The binder covers a helical face of a TetR/AcrR family transcriptional regulator C-terminal domain-containing protein from an unclassified Curtobacterium. On this surface, leucine and valine side chains lie among polar residues and many arginines. Every structure and outcome here is a computed prediction, and nothing has been measured.

Target sequence: IRTLRLEDRLVLDAAFALFLRDTTRLQAAGRRAGSAEAFRRVLARTALAMPSTPLVVRALAAAGDDAAQRDRVRLLLQVLFRQSERYLERVVIEHGWTSGSGVGRDARTFWSAVFGATLLADAGVTGGPSDLDLAGTVSIREIREIR

Starting binder, a 94-residue miniprotein: LTKKENLKKIVDVANEILFVIFSSGYANDPKKQAKVSKKVSKLKKLIKENGDKSLDPTLKNAKKVIKTAKNYPKLAAATADLMDDVADLEEAAS

The binder meets the target with helix 1, the loop after it, and helix 4. Each mutant is built from and compared with the current lead, the best design so far, which is initially the starting binder.

## Mutant 1

What does A87V do in binder helix 4?

Result: Predicted binding is essentially unchanged. Alanine only grazes target Thr24, while valine rests against Thr24 and Gln27. Elsewhere, binder Ser24 loses touch with target Arg72, which may offset the gain. The change is not kept.

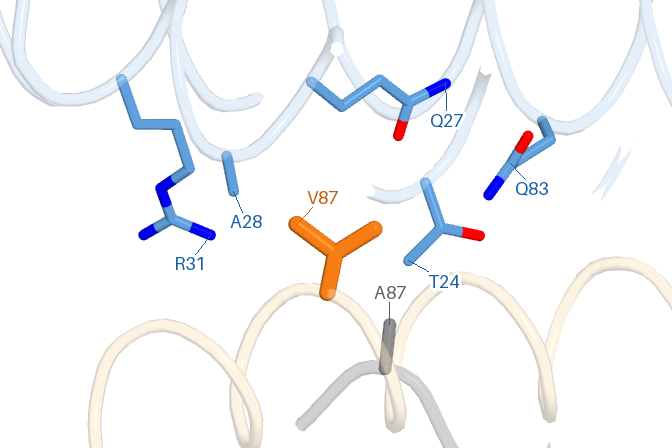
A87V near target Thr24 and Gln27, with the old side chain in gray, the new one in orange and target residues in blue. In every panel, a dashed line is a polar contact in that particular model; the description keeps to bonds found in a majority of the models.

## Mutant 2

How does S23W/S24Q affect the binder's loop?

Result: Predicted binding is reduced. In the lead, Ser23 brushes target Asp13 and Arg72, and Ser24 lies against that arginine. The mutant cannot be placed reliably on the target. Crowding by tryptophan is plausible, but neither change is tested alone.

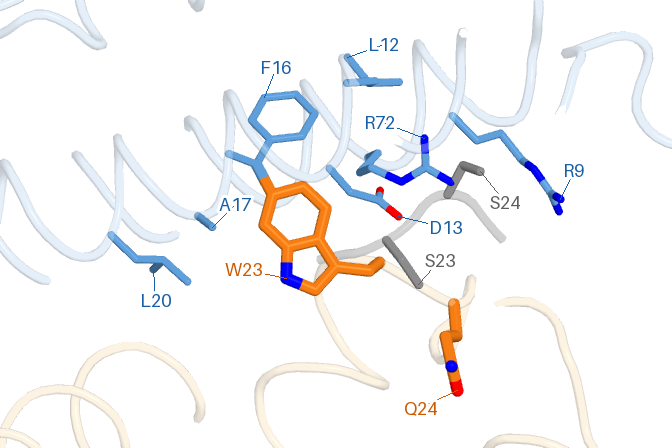
S23W/S24Q near target Asp13 and Arg72.

## Mutant 3

What follows from A76S/D84E/E90N in helix 4?

Result: The combination reduces predicted binding and leaves the binding mode uncertain. Binder Ala76 and Glu90 make only glancing contacts in the lead, whereas Asp84 forms a salt bridge with target Arg86. A longer glutamate might misalign that pair, though the other changes could also be responsible.

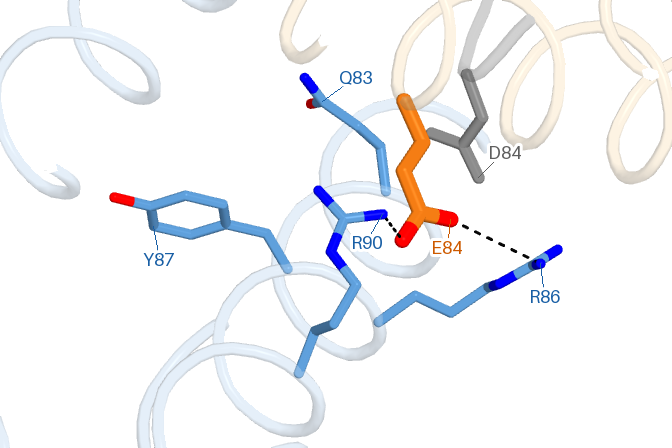
D84E near target Gln83, Arg86 and Arg90.

## Mutant 4

How does the binder respond to A80Y?

Result: Predicted binding is reduced. Binder Ala80, in helix 4, sits against target Arg82, and with tyrosine no dependable complex emerges. The ring is probably too large for the space between the helices.

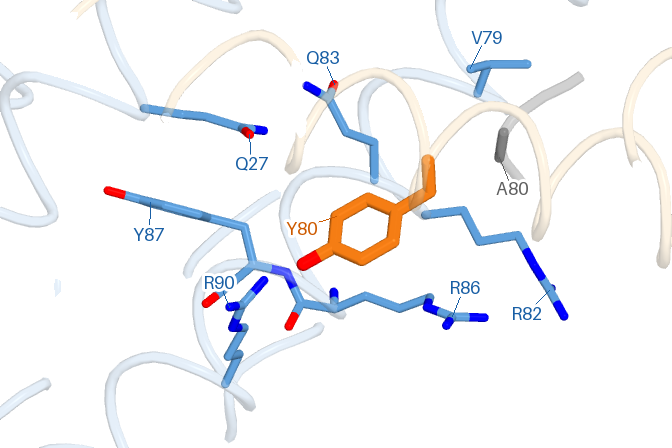
A80Y near target Val79, Arg82, Gln83 and Arg86.

## Mutant 5

What happens with E91P, near the end of helix 4?

Result: There is no real difference in predicted binding. Glutamate only skims target Arg31, and proline makes no lasting contact. Binder Phe19 also loses target Asp13, and binder Met83 loses target Gln83. Proline usually disrupts helices but may cost little so near the terminus. The lead stays as it is.

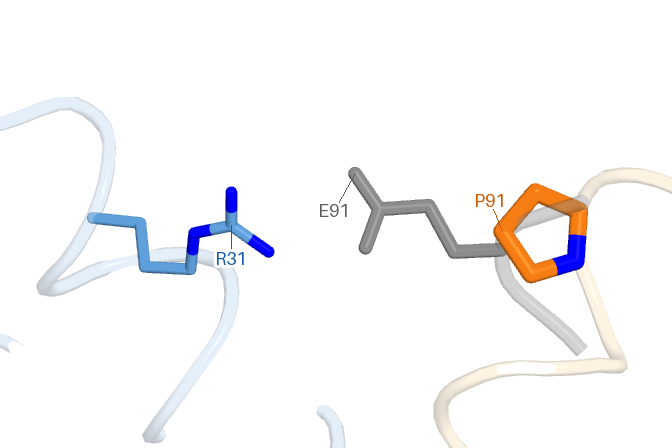
E91P near target Arg31.

## Mutant 6

What comes of N15F/Y72F, in helices 1 and 4?

Result: Predicted binding is improved, and this becomes the current lead. Binder Asn15 has no stable partner, but phenylalanine there lies against target Leu20, Arg21 and Thr24. Binder Phe72 keeps tyrosine's packing with target Arg74, Leu75 and Gln78, while giving up its hydrogen bonds to the backbone.

Binder Asp12 and Glu90 gain salt bridges to target Arg21, and binder Ser24 leaves target Arg72. The new nonpolar contact at position 15 is a likely contributor, although the two changes are not separated.

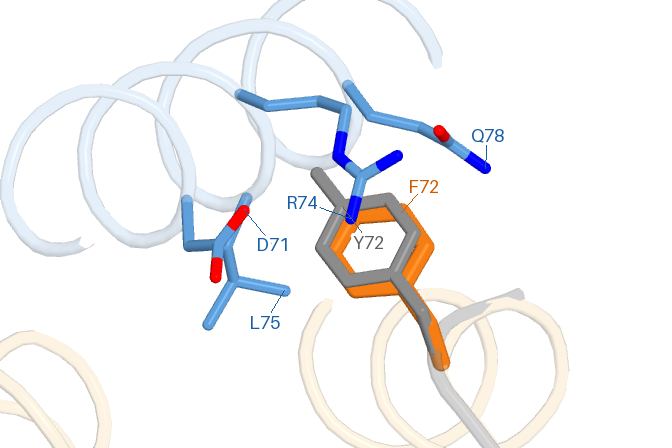
Y72F beside target Arg74, Leu75 and Gln78.

## Mutant 7

How does F15K/F22K/D88E compare with the current lead?

Result: Predicted binding is greatly reduced, with no trustworthy placement. Besides the new Phe15, the mutant loses binder Phe22 in helix 1, which nestles among target Phe16, Leu20, Leu75, Leu76 and Val79. It also lengthens binder Asp88, which pairs with target Arg31 and Arg90. Burying lysine in a nonpolar patch near arginines is probably costly, but the blame cannot be apportioned.

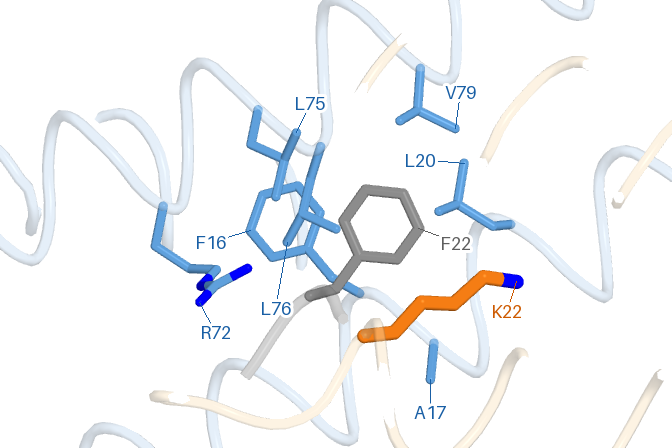
F22K among target Phe16, Leu20, Leu75, Leu76 and Val79.

## Mutant 8

What is the effect of E91R?

Result: Predicted binding is sharply reduced. In the current lead, binder Glu91 forms a salt bridge with target Arg31. Arginine removes that attraction, and the model finds no convincing complex. Repulsion may contribute in this particular background.

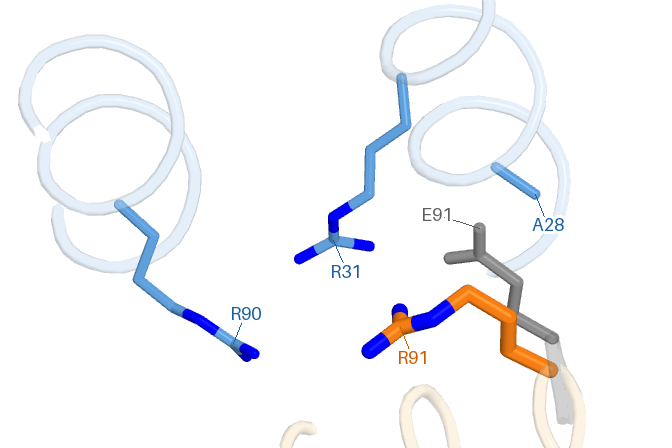
E91R near target Arg31 and Arg90.

## Mutant 9

What does E90Q do near the end of helix 4?

Result: This change reduces predicted binding. Binder Glu90 makes salt bridges with target Arg21 and Arg25 and a hydrogen bond to Thr24. Glutamine keeps only a faint contact with that threonine. Because the two side chains are similar in size, the missing negative charge is the likely cause.

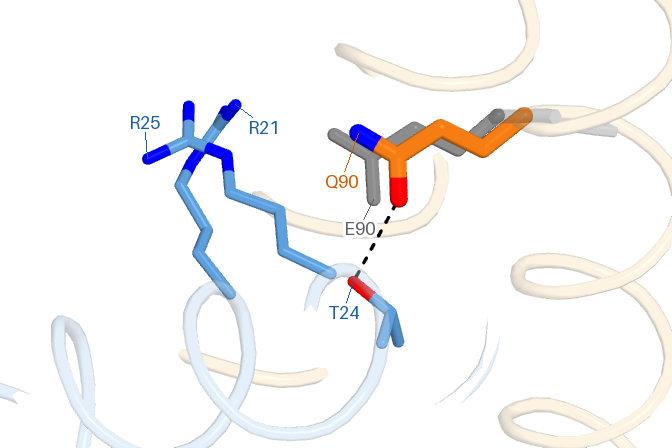
E90Q near target Arg21, Thr24 and Arg25.

## Mutant 10

How does A80V fare?

Result: Predicted binding is improved, making this the current lead. Where alanine touches target Arg82, valine meets Val79, Gln83 and Arg86. It seems to fill a space too tight for tyrosine.

The surrounding interface shifts too. Binder Ser24 gains a backbone hydrogen bond with target Asp13, and binder Asp84 a hydrogen bond with target Gln83. Binder Phe72 trades target Arg74 for Asp71, while binder Phe22 loses target Leu76 and Val79.

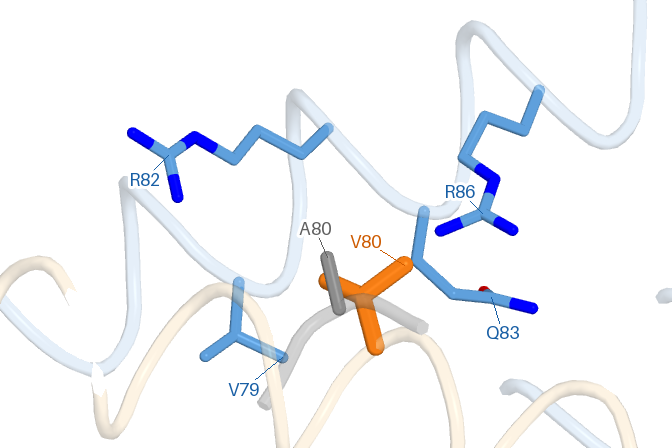
A80V among target Val79, Arg82, Gln83 and Arg86.

## Mutant 11

What happens with F19A in helix 1?

Result: The change improves predicted binding and is carried forward. Phenylalanine lies against target Asp13 and Ala17, and alanine retains only Ala17. Binder Phe22 regains target Val79, although binder Glu90 loses its bridge to target Arg25. A bulky ring beside a carboxylate may offer little, and removing it may let the helix settle better.

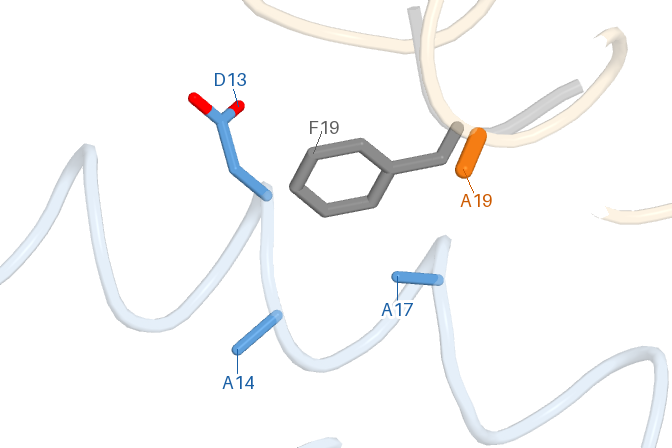
F19A near target Asp13 and Ala17.

## Mutant 12

How does L75I/M83F/E90R affect helix 4?

Result: Predicted binding is much reduced, and the mutant's position on the target is unresolved. In the lead, binder Leu75 touches the target's own Leu75, binder Met83 contacts target Leu20 and Gln83, and binder Glu90 just reaches target Thr24 and Arg25. A rigid ring may fit less well than flexible methionine, and the new arginine may be repelled. Neither explanation is tested separately.

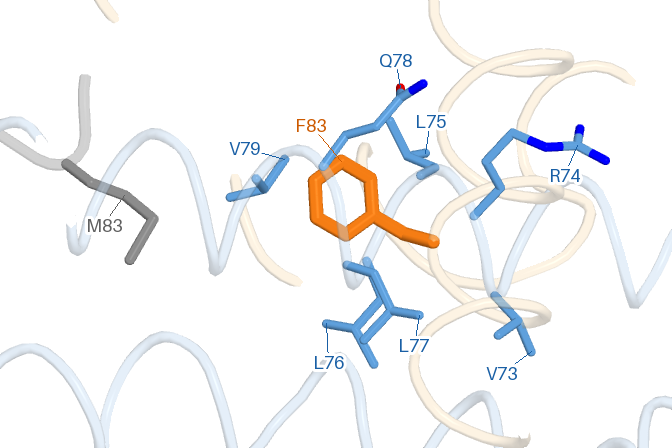
M83F, with the mutant laid onto the earlier design's pose, and target Leu75, Leu76 and Val79 among the residues drawn.

## Mutant 13

What does A14L/L75F/E91R do?

Result: Predicted binding is improved, and all three changes enter the current lead. Position 14, in helix 1, has no persistent target contact as alanine or leucine. Binder Phe75 touches target Leu75, as leucine does. Binder Arg91 replaces the salt bridge to target Arg31 with close packing between like charges. Meanwhile, binder Phe22 gains target Leu20, and binder Phe72 exchanges target Asp71 for Arg74 and Gln78.

Better seating of these rings may outweigh the repulsion, but the contacts do not explain why E91R is tolerated here after faring so poorly alone.

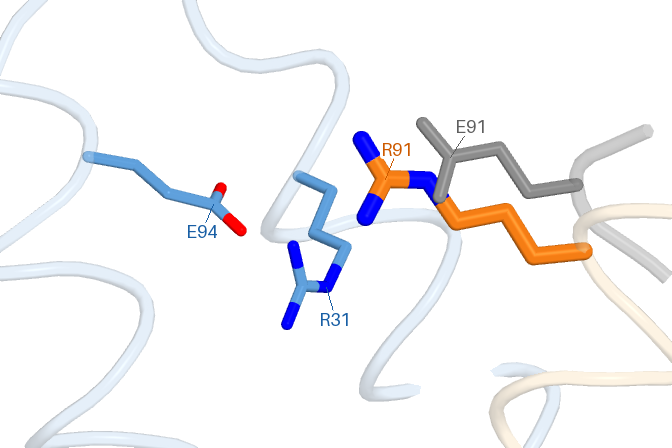
E91R near target Arg31 and Glu94.

## Mutant 14

What follows from F15P in helix 1?

Result: Predicted binding is strongly reduced, and no reliable complex forms in the model. Binder Phe15 covers target Arg21 and Thr24 in the lead. Proline removes the ring and lacks the backbone amide hydrogen that a helix needs, so both packing and helix shape may suffer.

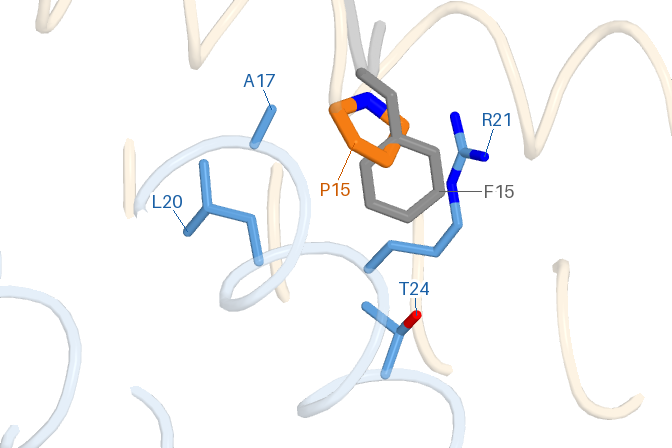
F15P near target Leu20, Arg21 and Thr24.

## Mutant 15

How does the binder respond to F72L/D88I?

Result: The pair greatly reduces predicted binding, leaving no credible docked structure. Binder Phe72 lies across target Arg74, Leu75 and Gln78, and binder Asp88 pairs with target Arg90. Leucine offers no flat aromatic face and isoleucine no charge, so either loss could matter.

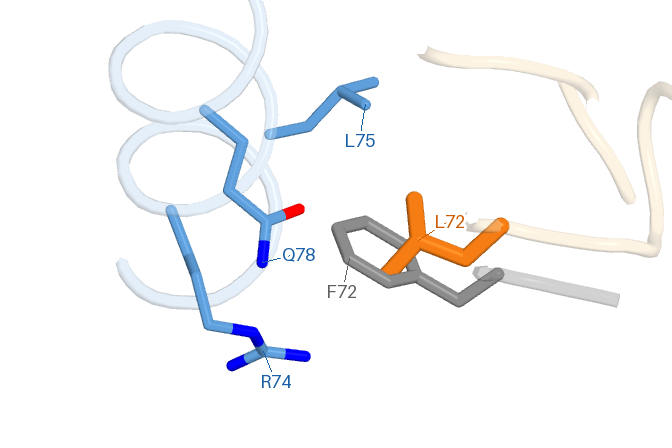
F72L beside target Arg74, Leu75 and Gln78.

## Mutant 16

What is the effect of F15K/S23E/F72T?

Result: Predicted binding is reduced by a wide margin, and the mutant's placement is doubtful. The rings that cover target Arg21 and Arg74 both disappear, and binder Ser23, which touches target Asp13, becomes acidic. Lost packing and like charges near Arg21 and Asp13 are all plausible causes.

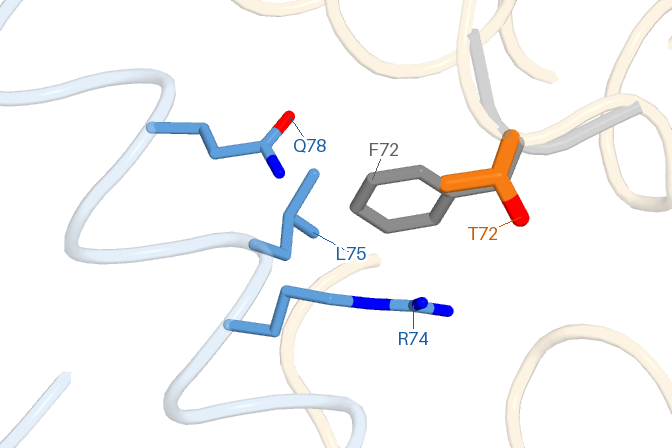
F72T, with the mutant laid onto the earlier design's pose, beside target Arg74, Leu75 and Gln78.

## Mutant 17

What does S24L do in the loop?

Result: Predicted binding is improved, and the change is kept. Serine hydrogen-bonds to target Gln69 and makes a backbone hydrogen bond with target Asp13. Leucine preserves the backbone bond and tucks against target Arg9, Ala68, Gln69 and Arg72. Covering the nonpolar stems of these side chains appears to be worth more than the lost polar contact.

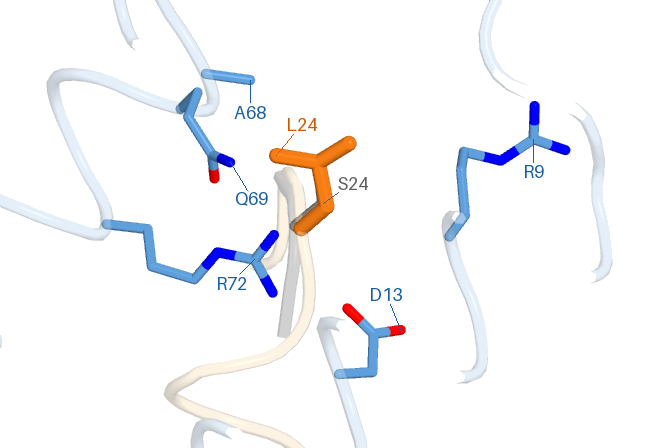
S24L among target Arg9, Asp13, Ala68, Gln69 and Arg72.

## What this target wants

Mutant 17 is the best design overall, carrying A14L/N15F/F19A/S24L/Y72F/L75F/A80V/E91R. Its predicted binding is greatly improved over the start, and its interface is modelled with confidence.

Final sequence: LTKKENLKKIVDVLFEILAVIFSLGYANDPKKQAKVSKKVSKLKKLIKENGDKSLDPTLKNAKKVIKTAKNFPKFAAATVDLMDDVADLERAAS

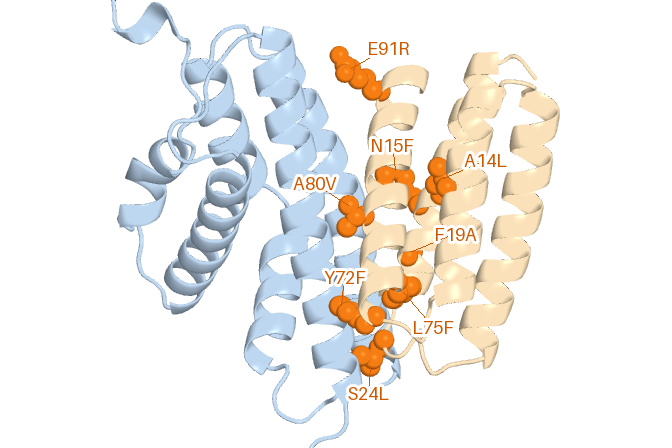
The final complex, with the target in pale blue, the binder in pale orange and side chains that differ from the start as orange spheres.

The predictions favor a nonpolar center, with binder Phe22, Phe75 and Met83 covering the patch around target Leu20, Leu75 and Val79. They also favor aromatic rings at binder positions 15 and 72, against target Arg21 and Arg74, though the evidence for position 72 comes only from combined changes. Single changes give the clearest guidance on size: alanine at binder position 19, leucine at 24 and valine at 80.

Around this center, the modelled interface pairs acids with arginines. Binder Asp12 meets target Arg21, binder Asp81 and Asp84 meet target Arg86, and binder Asp84 and Asp88 meet target Arg90. Glutamate is preferred to glutamine at binder position 90, although it ends with only a hydrogen bond to target Thr24.

The predictions argue against tyrosine at binder position 80 and proline at 15, and, less directly, against lysine in place of the interface rings or bulky or acidic residues at 23. Arg91 is tolerated only alongside other changes, so it is no general recommendation for this arginine-rich surface.